User: Which surface of the Flavobacterium plasmid stabilization protein ParE does this nanobody cover?

Target: MRKLVLTTLARENLKDVFEFIEAEFGVNSRVKFANKVSKSLNLIVKNPELFPKSELNIRIHKCVITKQSTLYYTYTIKEIKVLSVFDTRQNPSKIKKFI

Starting nanobody: EVQLVESGGGLVQAGDSLRLSCTASGRTFSEGTMAWFRQAPGKEREFVSVIWRSDGDTDYADSVRGRFSISADSAKNTVYLQMNSLKPEDTAVYYCAVLELSVRATAGEPEDYDHWGQGTQVTVSS

Here is the predicted structure of the unmutated complex.
């Protein structure tokens, strides 16, 4: 079984998303989100090729956790490395740039 | 903010039992990973036991397997370590640690955990 490693950035990303979700939607929503992240990570550990590669870097994989949250990771024979977690609700893109 | 408070440590004799408790406050960890680590004088912090709250699965360091038992009470946001047949080599400061995620590939490394308790001393005399 590969070891799972979260970078400092990924840990900070998750902390920020957890805090945002709890503040806006309550503890039950935070727990549900944490469970989705956990489920996704366990799938990645079982098969790191399960999720598609990122268009920007073919060595980085992209795991969509929810409609709003995406997790990026790489892996080797020995480990899975979670690089970052992005959630559009915390830092929504500026809608005006599409218009 | 998350605070972890360990209790139940003390001075006992070889062959005795102790039960350690770790209670989390400030946040509910009913679905995460909770673990016990220990640090003997002059040694690095080492893994003792883990419980993955999502399915209730557990694991142990080989040195304590069959003697120690980890369990959890989600109603009290508390994890326990039952330590039986204690040996002088079990003497250490015992630390509780938590990770909000429940992932089986994380268990044995201190760097994997988000929050740590202050520790409780266990001393086993011969």
């Amino acid at each position: 079984m590969r070891k799972l490693v979260l970078t400092t950035l990924a840990r900070e990303n998750l902390k920020d998303v957890f805090e945002f979700i709890e503040a806006e939607f309550g503890v039950n929503s935070r727990v549900k989100f944490a469970n989705k992240v956990s489920k996704s990570l366990n799938l990645i550990v079982k098969n790191p090729e399960l999720f598609p590669k990122s268009e920007l870097n073919i060595r980085i994989h992209k795991c969509v956790i929810t409609k709003q949250s995406t997790l990026y990771y790489t892996y080797t024979i020995k480990e899975i490395k979670v690089l970052s977690v992005f959630d559009t609700r915390q830092n929504p893109s500026k809608i005006k740039k599409f218009i | 903010e998350v605070q972890l408070v360990e209790s139940g440590g003390g001075l006992v004799q070889a062959g005795d039992s102790l039960r350690l408790s770790c209670t989390a406050s400030g946040r509910t960890f009913s679905e995460g990973t909770m673990a016990w680590f220990r640090q003997a004088p002059g040694k690095e912090r080492e893994f003792v036991s883990v419980i993955w709250r999502s399915d209730g699965d557990t694991d142990y360091a080989d040195s304590v397997r069959g003697r120690f038992s980890i369990s959890a009470d989600s109603a009290k946001n508390t994890v326990y370590l039952q330590m039986n047949s204690l040996k002088p080599e079990d003497t250490a400061v015992y630390y509780c640690a938590v990770l909000e995620l429940s992932v089986r590939a994380t268990a044995g490394e201190p760097e994997d955990y988000d929050h740590w308790g202050q520790g409780t001393q266990v001393t086993v005399s011969s």

Expert: It covers a helical face and the neighbouring N-terminal strand, mainly through CDR3. The structures and binding effects here are model predictions, so experiments might show otherwise. Numbering runs sequentially along each chain.

User: Is changing the binder's leucine 99 to glycine, glutamate 111 to serine and aspartate 112 to glutamine deleterious?

Expert: No, it is predicted to be advantageous, and this mutant becomes the parent for further mutations. Positions 111 and 112 keep their backbone hydrogen bonds to target Arg11, while Gln112 adds one to the backbone of target Leu6. That may help, though no mutation is isolated. Position 99 makes no lasting contact either way.

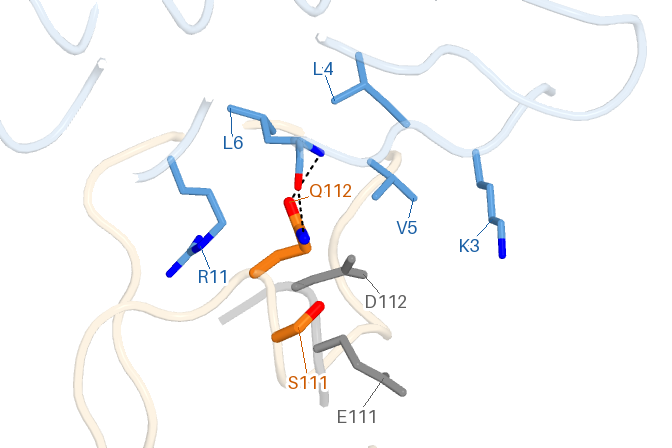
Aspartate 112 to glutamine and glutamate 111 to serine (old gray, new orange), near target Leu6 and Arg11 (blue). Throughout, dashed lines are the polar contacts of just the one model drawn; the text goes by what most predictions agree on, which may be fewer bonds.

User: Gain, loss or no change from arginine 104 to isoleucine?

Expert: A large predicted loss. Arg104 only grazes target Asn42, and the mutant cannot be placed reliably, so the contacts leave this unexplained.

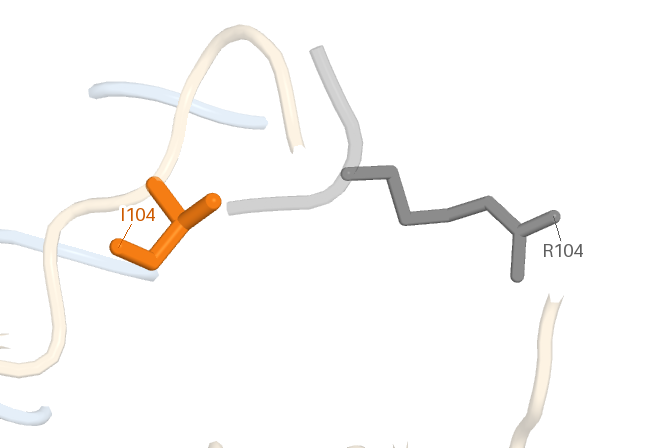
Arginine 104 to isoleucine, laid onto the parent's pose.

User: Does serine 102 to alanine give better affinity than the parent has?

Expert: No, poorer predicted affinity. The backbone bonds to target Ser38 and Asn42 survive removal of the hydroxyl, but neighbouring packing changes, which may be the cost: binder Val103 trades target Ser38 for Leu4, and binder Ala105 leaves target Val45.

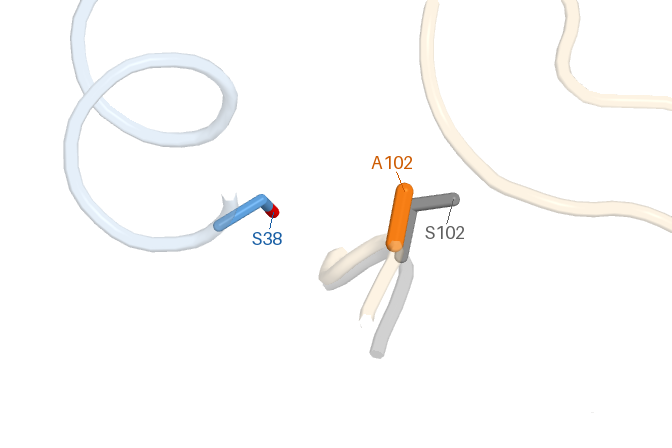
Serine 102 to alanine, beside target Ser38.

User: Weaker or stronger with serine 111 to tyrosine and tyrosine 113 to aspartate?

Expert: Much weaker, as modelled. Both positions lose their backbone bonds to target Arg11, and Tyr111 lies against target Leu6. The pose shifts, and new contacts from binder Trp52 and Ser54 apparently cannot compensate.

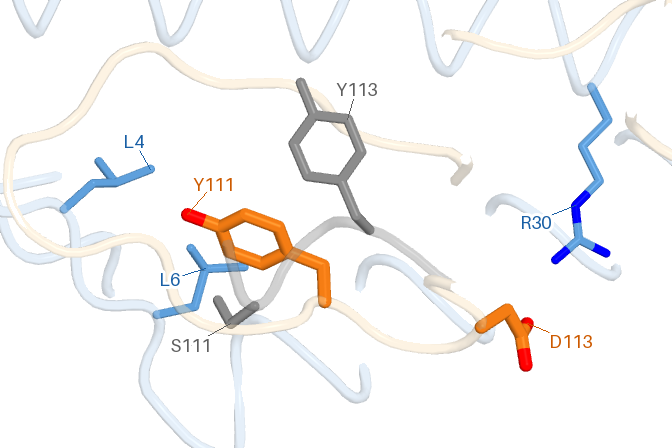
Serine 111 to tyrosine and tyrosine 113 to aspartate, with the parent laid onto the new pose, near target Leu4, Leu6 and Arg30.

User: Would a mutant with phenylalanine 29 to glycine and serine 102 to threonine outcompete the parent?

Expert: No, it is expected to lose heavily. Thr102 keeps the backbone bonds, but packing on target Val31, Ser38 and Val45 thins. Phe29 has no stable target contact, so its ring may instead support CDR1's shape.

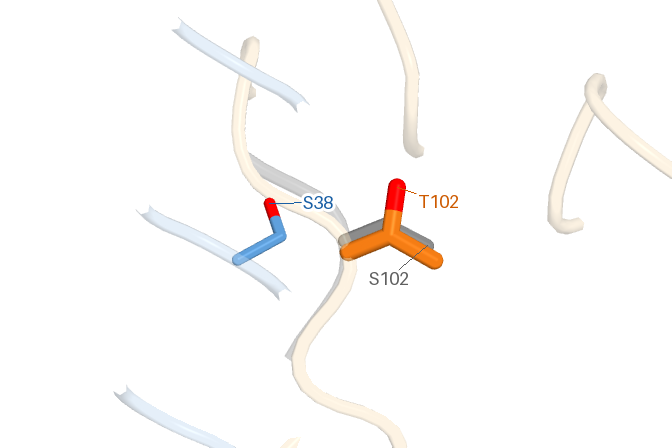
Serine 102 to threonine, beside target Ser38.

User: Would glutamate 100 to tryptophan make it bind any differently?

Expert: Yes, more weakly in the prediction. Tryptophan still rests against target Phe18 and Arg30 but loses the Ala34 contact and the Arg30 salt bridge, suggesting that bulk cannot replace charge here.

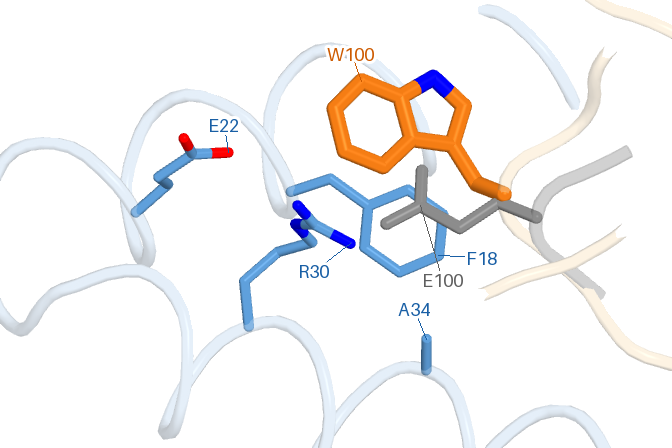
Glutamate 100 to tryptophan, among target Phe18, Arg30 and Ala34.

User: Is combining glutamate 31 to isoleucine, serine 102 to threonine and serine 111 to leucine deleterious?

Expert: No, it is computed to be about neutral, and the parent stays. Ile31 gives up contacts with target Val31 and Asn35, Thr102 adds a hydrogen bond to target Ser38, and Leu111 keeps the backbone bond to target Arg11. Gains and losses may cancel.

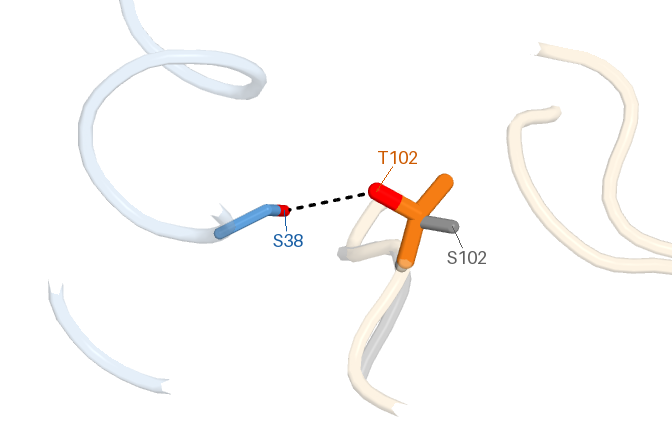
Serine 102 to threonine, with target Ser38.

User: Gain, loss or no change from glutamine 112 to valine with tyrosine 113 to glutamate?

Expert: A large predicted loss, with no dependable pose. In the parent, both backbones bond to target Arg11. Valine cannot reproduce glutamine's side-chain bond to target Leu6, though losing the tyrosine ring could also matter.

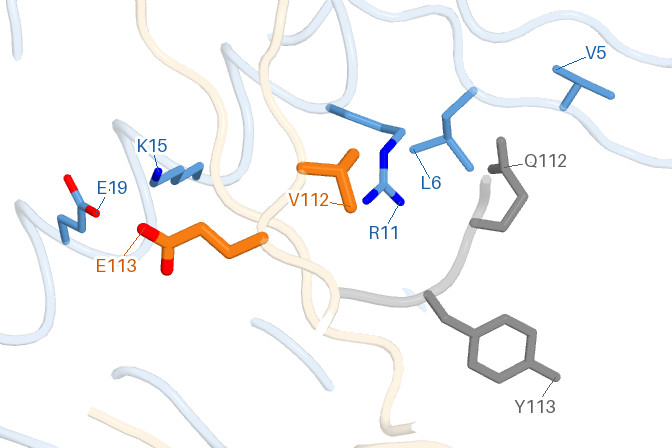
Glutamine 112 to valine and tyrosine 113 to glutamate, laid onto the parent's pose near target Leu6, Arg11 and Lys15.

User: Do glutamate 100 to aspartate, alanine 105 to glycine and threonine 106 to valine improve affinity?

Expert: No, modelled affinity is poorer. Asp100 keeps the salt bridge to target Arg30 but packs less, while Val106 touches target Lys3 as well as Leu4. Gly105 loses alanine's packing on target Lys3, Leu4 and Val45 and its backbone bond to Leu4, perhaps through added flexibility.

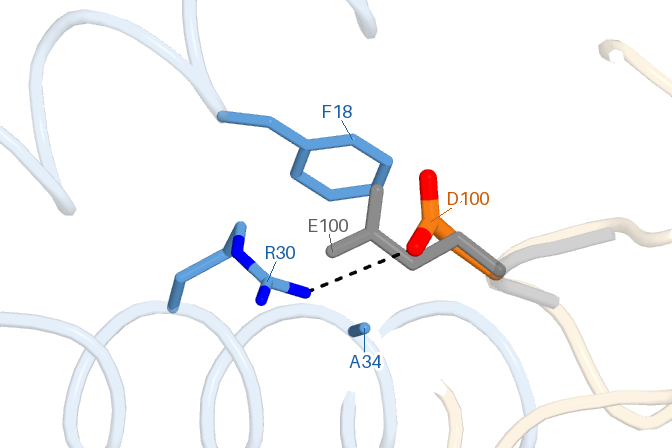
Glutamate 100 to aspartate, among target Phe18, Arg30 and Ala34.

User: Weaker or stronger with glutamate 31 to asparagine, valine 103 to tryptophan and alanine 105 to tyrosine?

Expert: Far weaker by prediction, and the pose is uncertain. Val103 normally fits against target Ser38 and Leu41, and Ala105 against the strand, so large rings may overcrowd this patch.

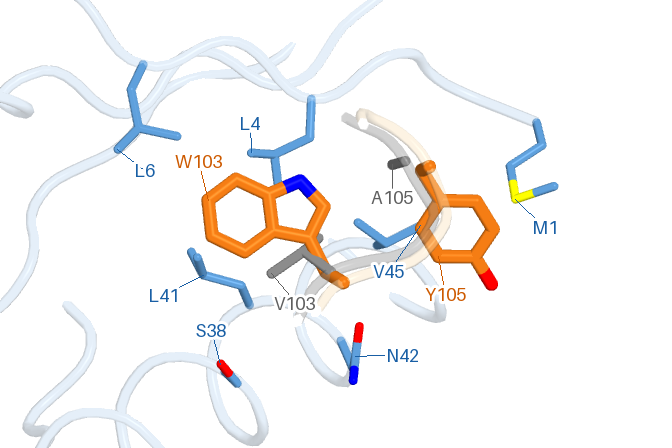
Alanine 105 to tyrosine and valine 103 to tryptophan, near target Leu4, Leu41 and Val45.

User: Would the glutamine 112 to tyrosine mutant outcompete the parent?

Expert: No, it is predicted to lose. Tyrosine leans on target Leu6 but drops the hydrogen bonds to Leu6 and Arg11, which seem more valuable than the ring's packing.

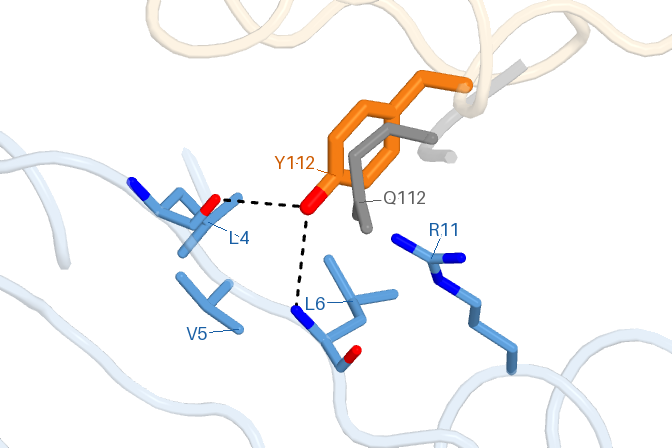
Glutamine 112 to tyrosine, near target Val5, Leu6 and Arg11.

User: Would valine 103 to glutamine change binding?

Expert: Yes, computed binding is much weaker. Glutamine touches target Leu4 instead of Ser38 and Leu41. A longer, polar side chain probably suits this largely hydrophobic spot poorly.

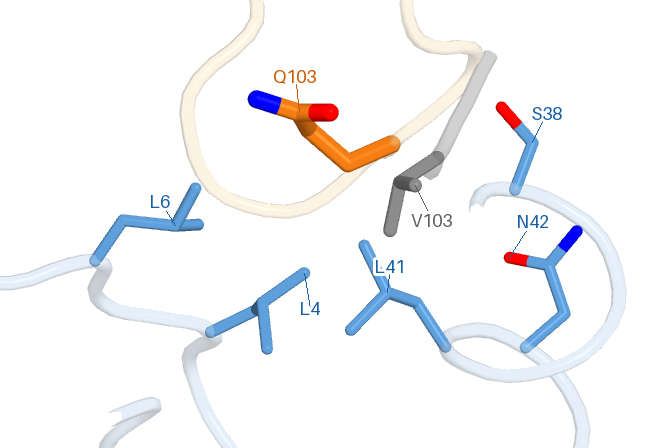
Valine 103 to glutamine, among target Leu4, Ser38 and Leu41.

User: Is glycine 99 to leucine deleterious?

Expert: No, this reversal is predicted to be advantageous and becomes the parent. Neither residue holds a target contact, though binder Arg27 regains packing on target Arg30. Leucine may steady CDR3, and the earlier gain probably comes from Ser111, Gln112 or both.

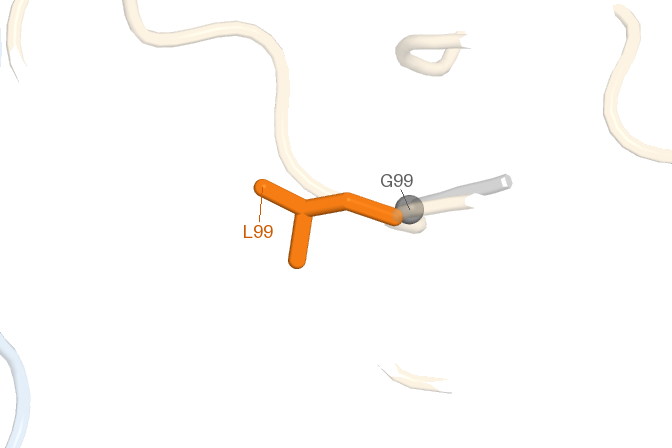
Glycine 99 to leucine, with no target residue close enough to show.

User: Gain, loss or no change from glutamate 31 to isoleucine with serine 102 to valine?

Expert: A predicted gain, and both carry forward. Val102 keeps the backbone bonds to target Ser38 and Asn42, so these need no hydroxyl. Ile31 leaves target Val31, while binder Phe29 settles against target Val27. Ile31 and that new contact also occur in the neutral mutant, so credit remains uncertain.

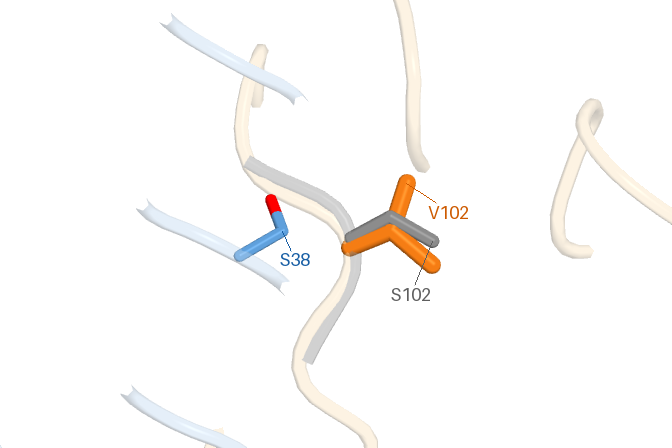
Serine 102 to valine, beside target Ser38.

User: Do glutamate 100 to aspartate and glutamine 112 to aspartate give better affinity than this parent has?

Expert: No, far poorer predicted affinity, without a trustworthy pose. Both side chains shorten. Asp100 can still reach target Arg30 in an earlier mutant, which puts some suspicion on losing Gln112's hold on target Val5 and Leu6.

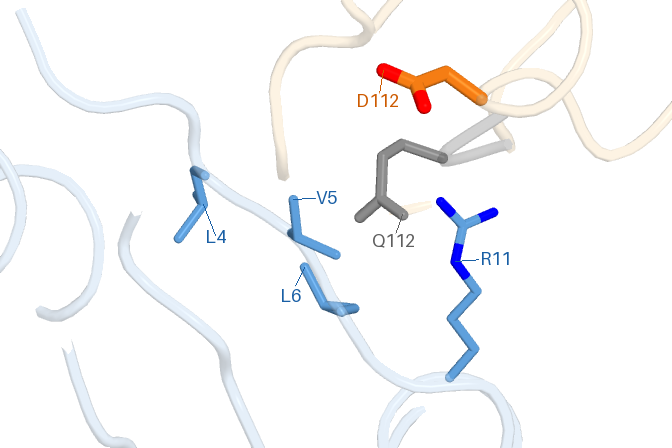
Glutamine 112 to aspartate, near target Val5, Leu6 and Arg11.

User: Weaker or stronger with valine 102 to alanine and valine 103 to isoleucine?

Expert: Much weaker in the model. Ala102 keeps the backbone bonds, and Ile103 retains target Leu41 but loses Ser38. Alanine is also unfavorable in place of Ser102, but these modest contact changes hardly explain so large a drop.

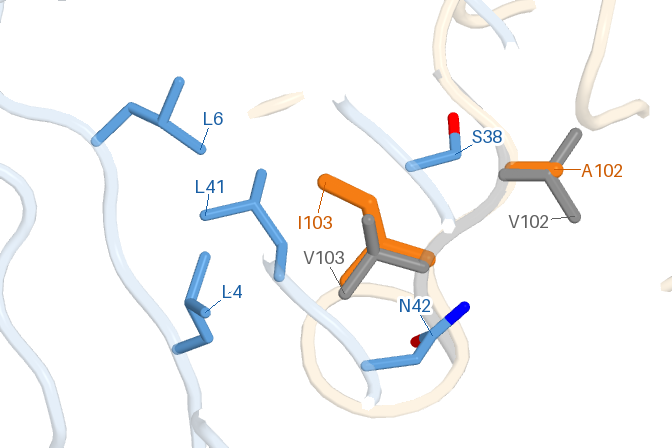
Valine 103 to isoleucine and valine 102 to alanine, near target Ser38, Leu41 and Asn42.

User: Would a mutant with valine 103, alanine 105 and serine 111 all changed to tyrosine outcompete the parent?

Expert: No, it is expected to lose by a wide margin. Tyr103 gains target Leu4 and Leu6 but loses Ser38, Tyr105 trades packing on target Lys3 and Leu4 for Met1, and Tyr111 adds target Val5. The rings find contacts, but possibly strain the loop's fit.

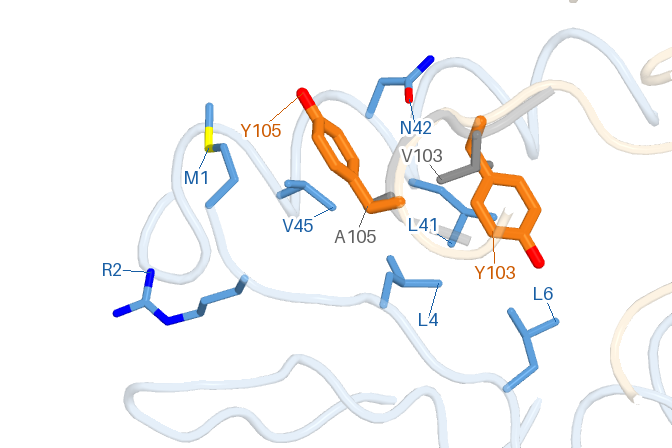
Alanine 105 to tyrosine and valine 103 to tyrosine, near target Met1, Leu4, Leu41 and Val45.

User: Which design comes out best?

Expert: The one carrying glutamate 31 to isoleucine, serine 102 to valine, glutamate 111 to serine and aspartate 112 to glutamine. It is predicted to bind far better than the start, with a confidently modelled interface.

Final nanobody: EVQLVESGGGLVQAGDSLRLSCTASGRTFSIGTMAWFRQAPGKEREFVSVIWRSDGDTDYADSVRGRFSISADSAKNTVYLQMNSLKPEDTAVYYCAVLELVVRATAGEPSQYDHWGQGTQVTVSS

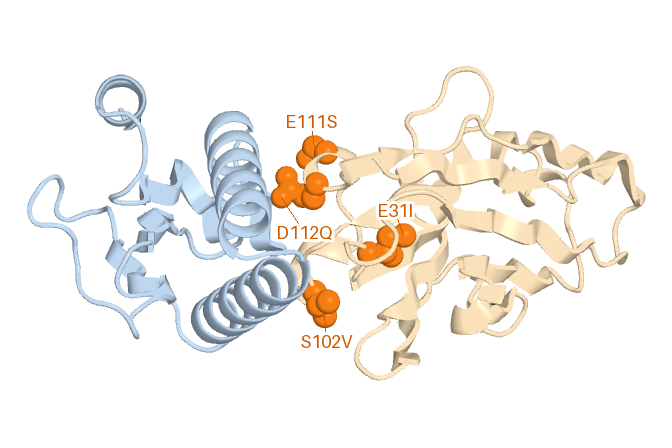
The final complex, with the target pale blue, the binder pale orange and side chains that differ from the start as orange spheres.

User: What does this target want from a binder?

Expert: The predictions favor a CDR3 that fits closely against both helices and strand. That means glutamate at 100 to pair with target Arg30, compact valine at 103 against target Leu41, and alanine at 105, whose backbone bonds to target Leu4. Glutamine at 112 reaches the backbone of target Leu6, while binder Ser111, Tyr113 and Asp114 hold target Arg11.

They also favor Val102 together with Ile31, and keeping Leu99 and Arg104 despite their scant target contact. They argue against alanine at 102, larger side chains at 103, and replacing Glu100 or Gln112. Glycine or tyrosine at 105 and acids at 113 also look unfavorable, though they appear only alongside other mutations.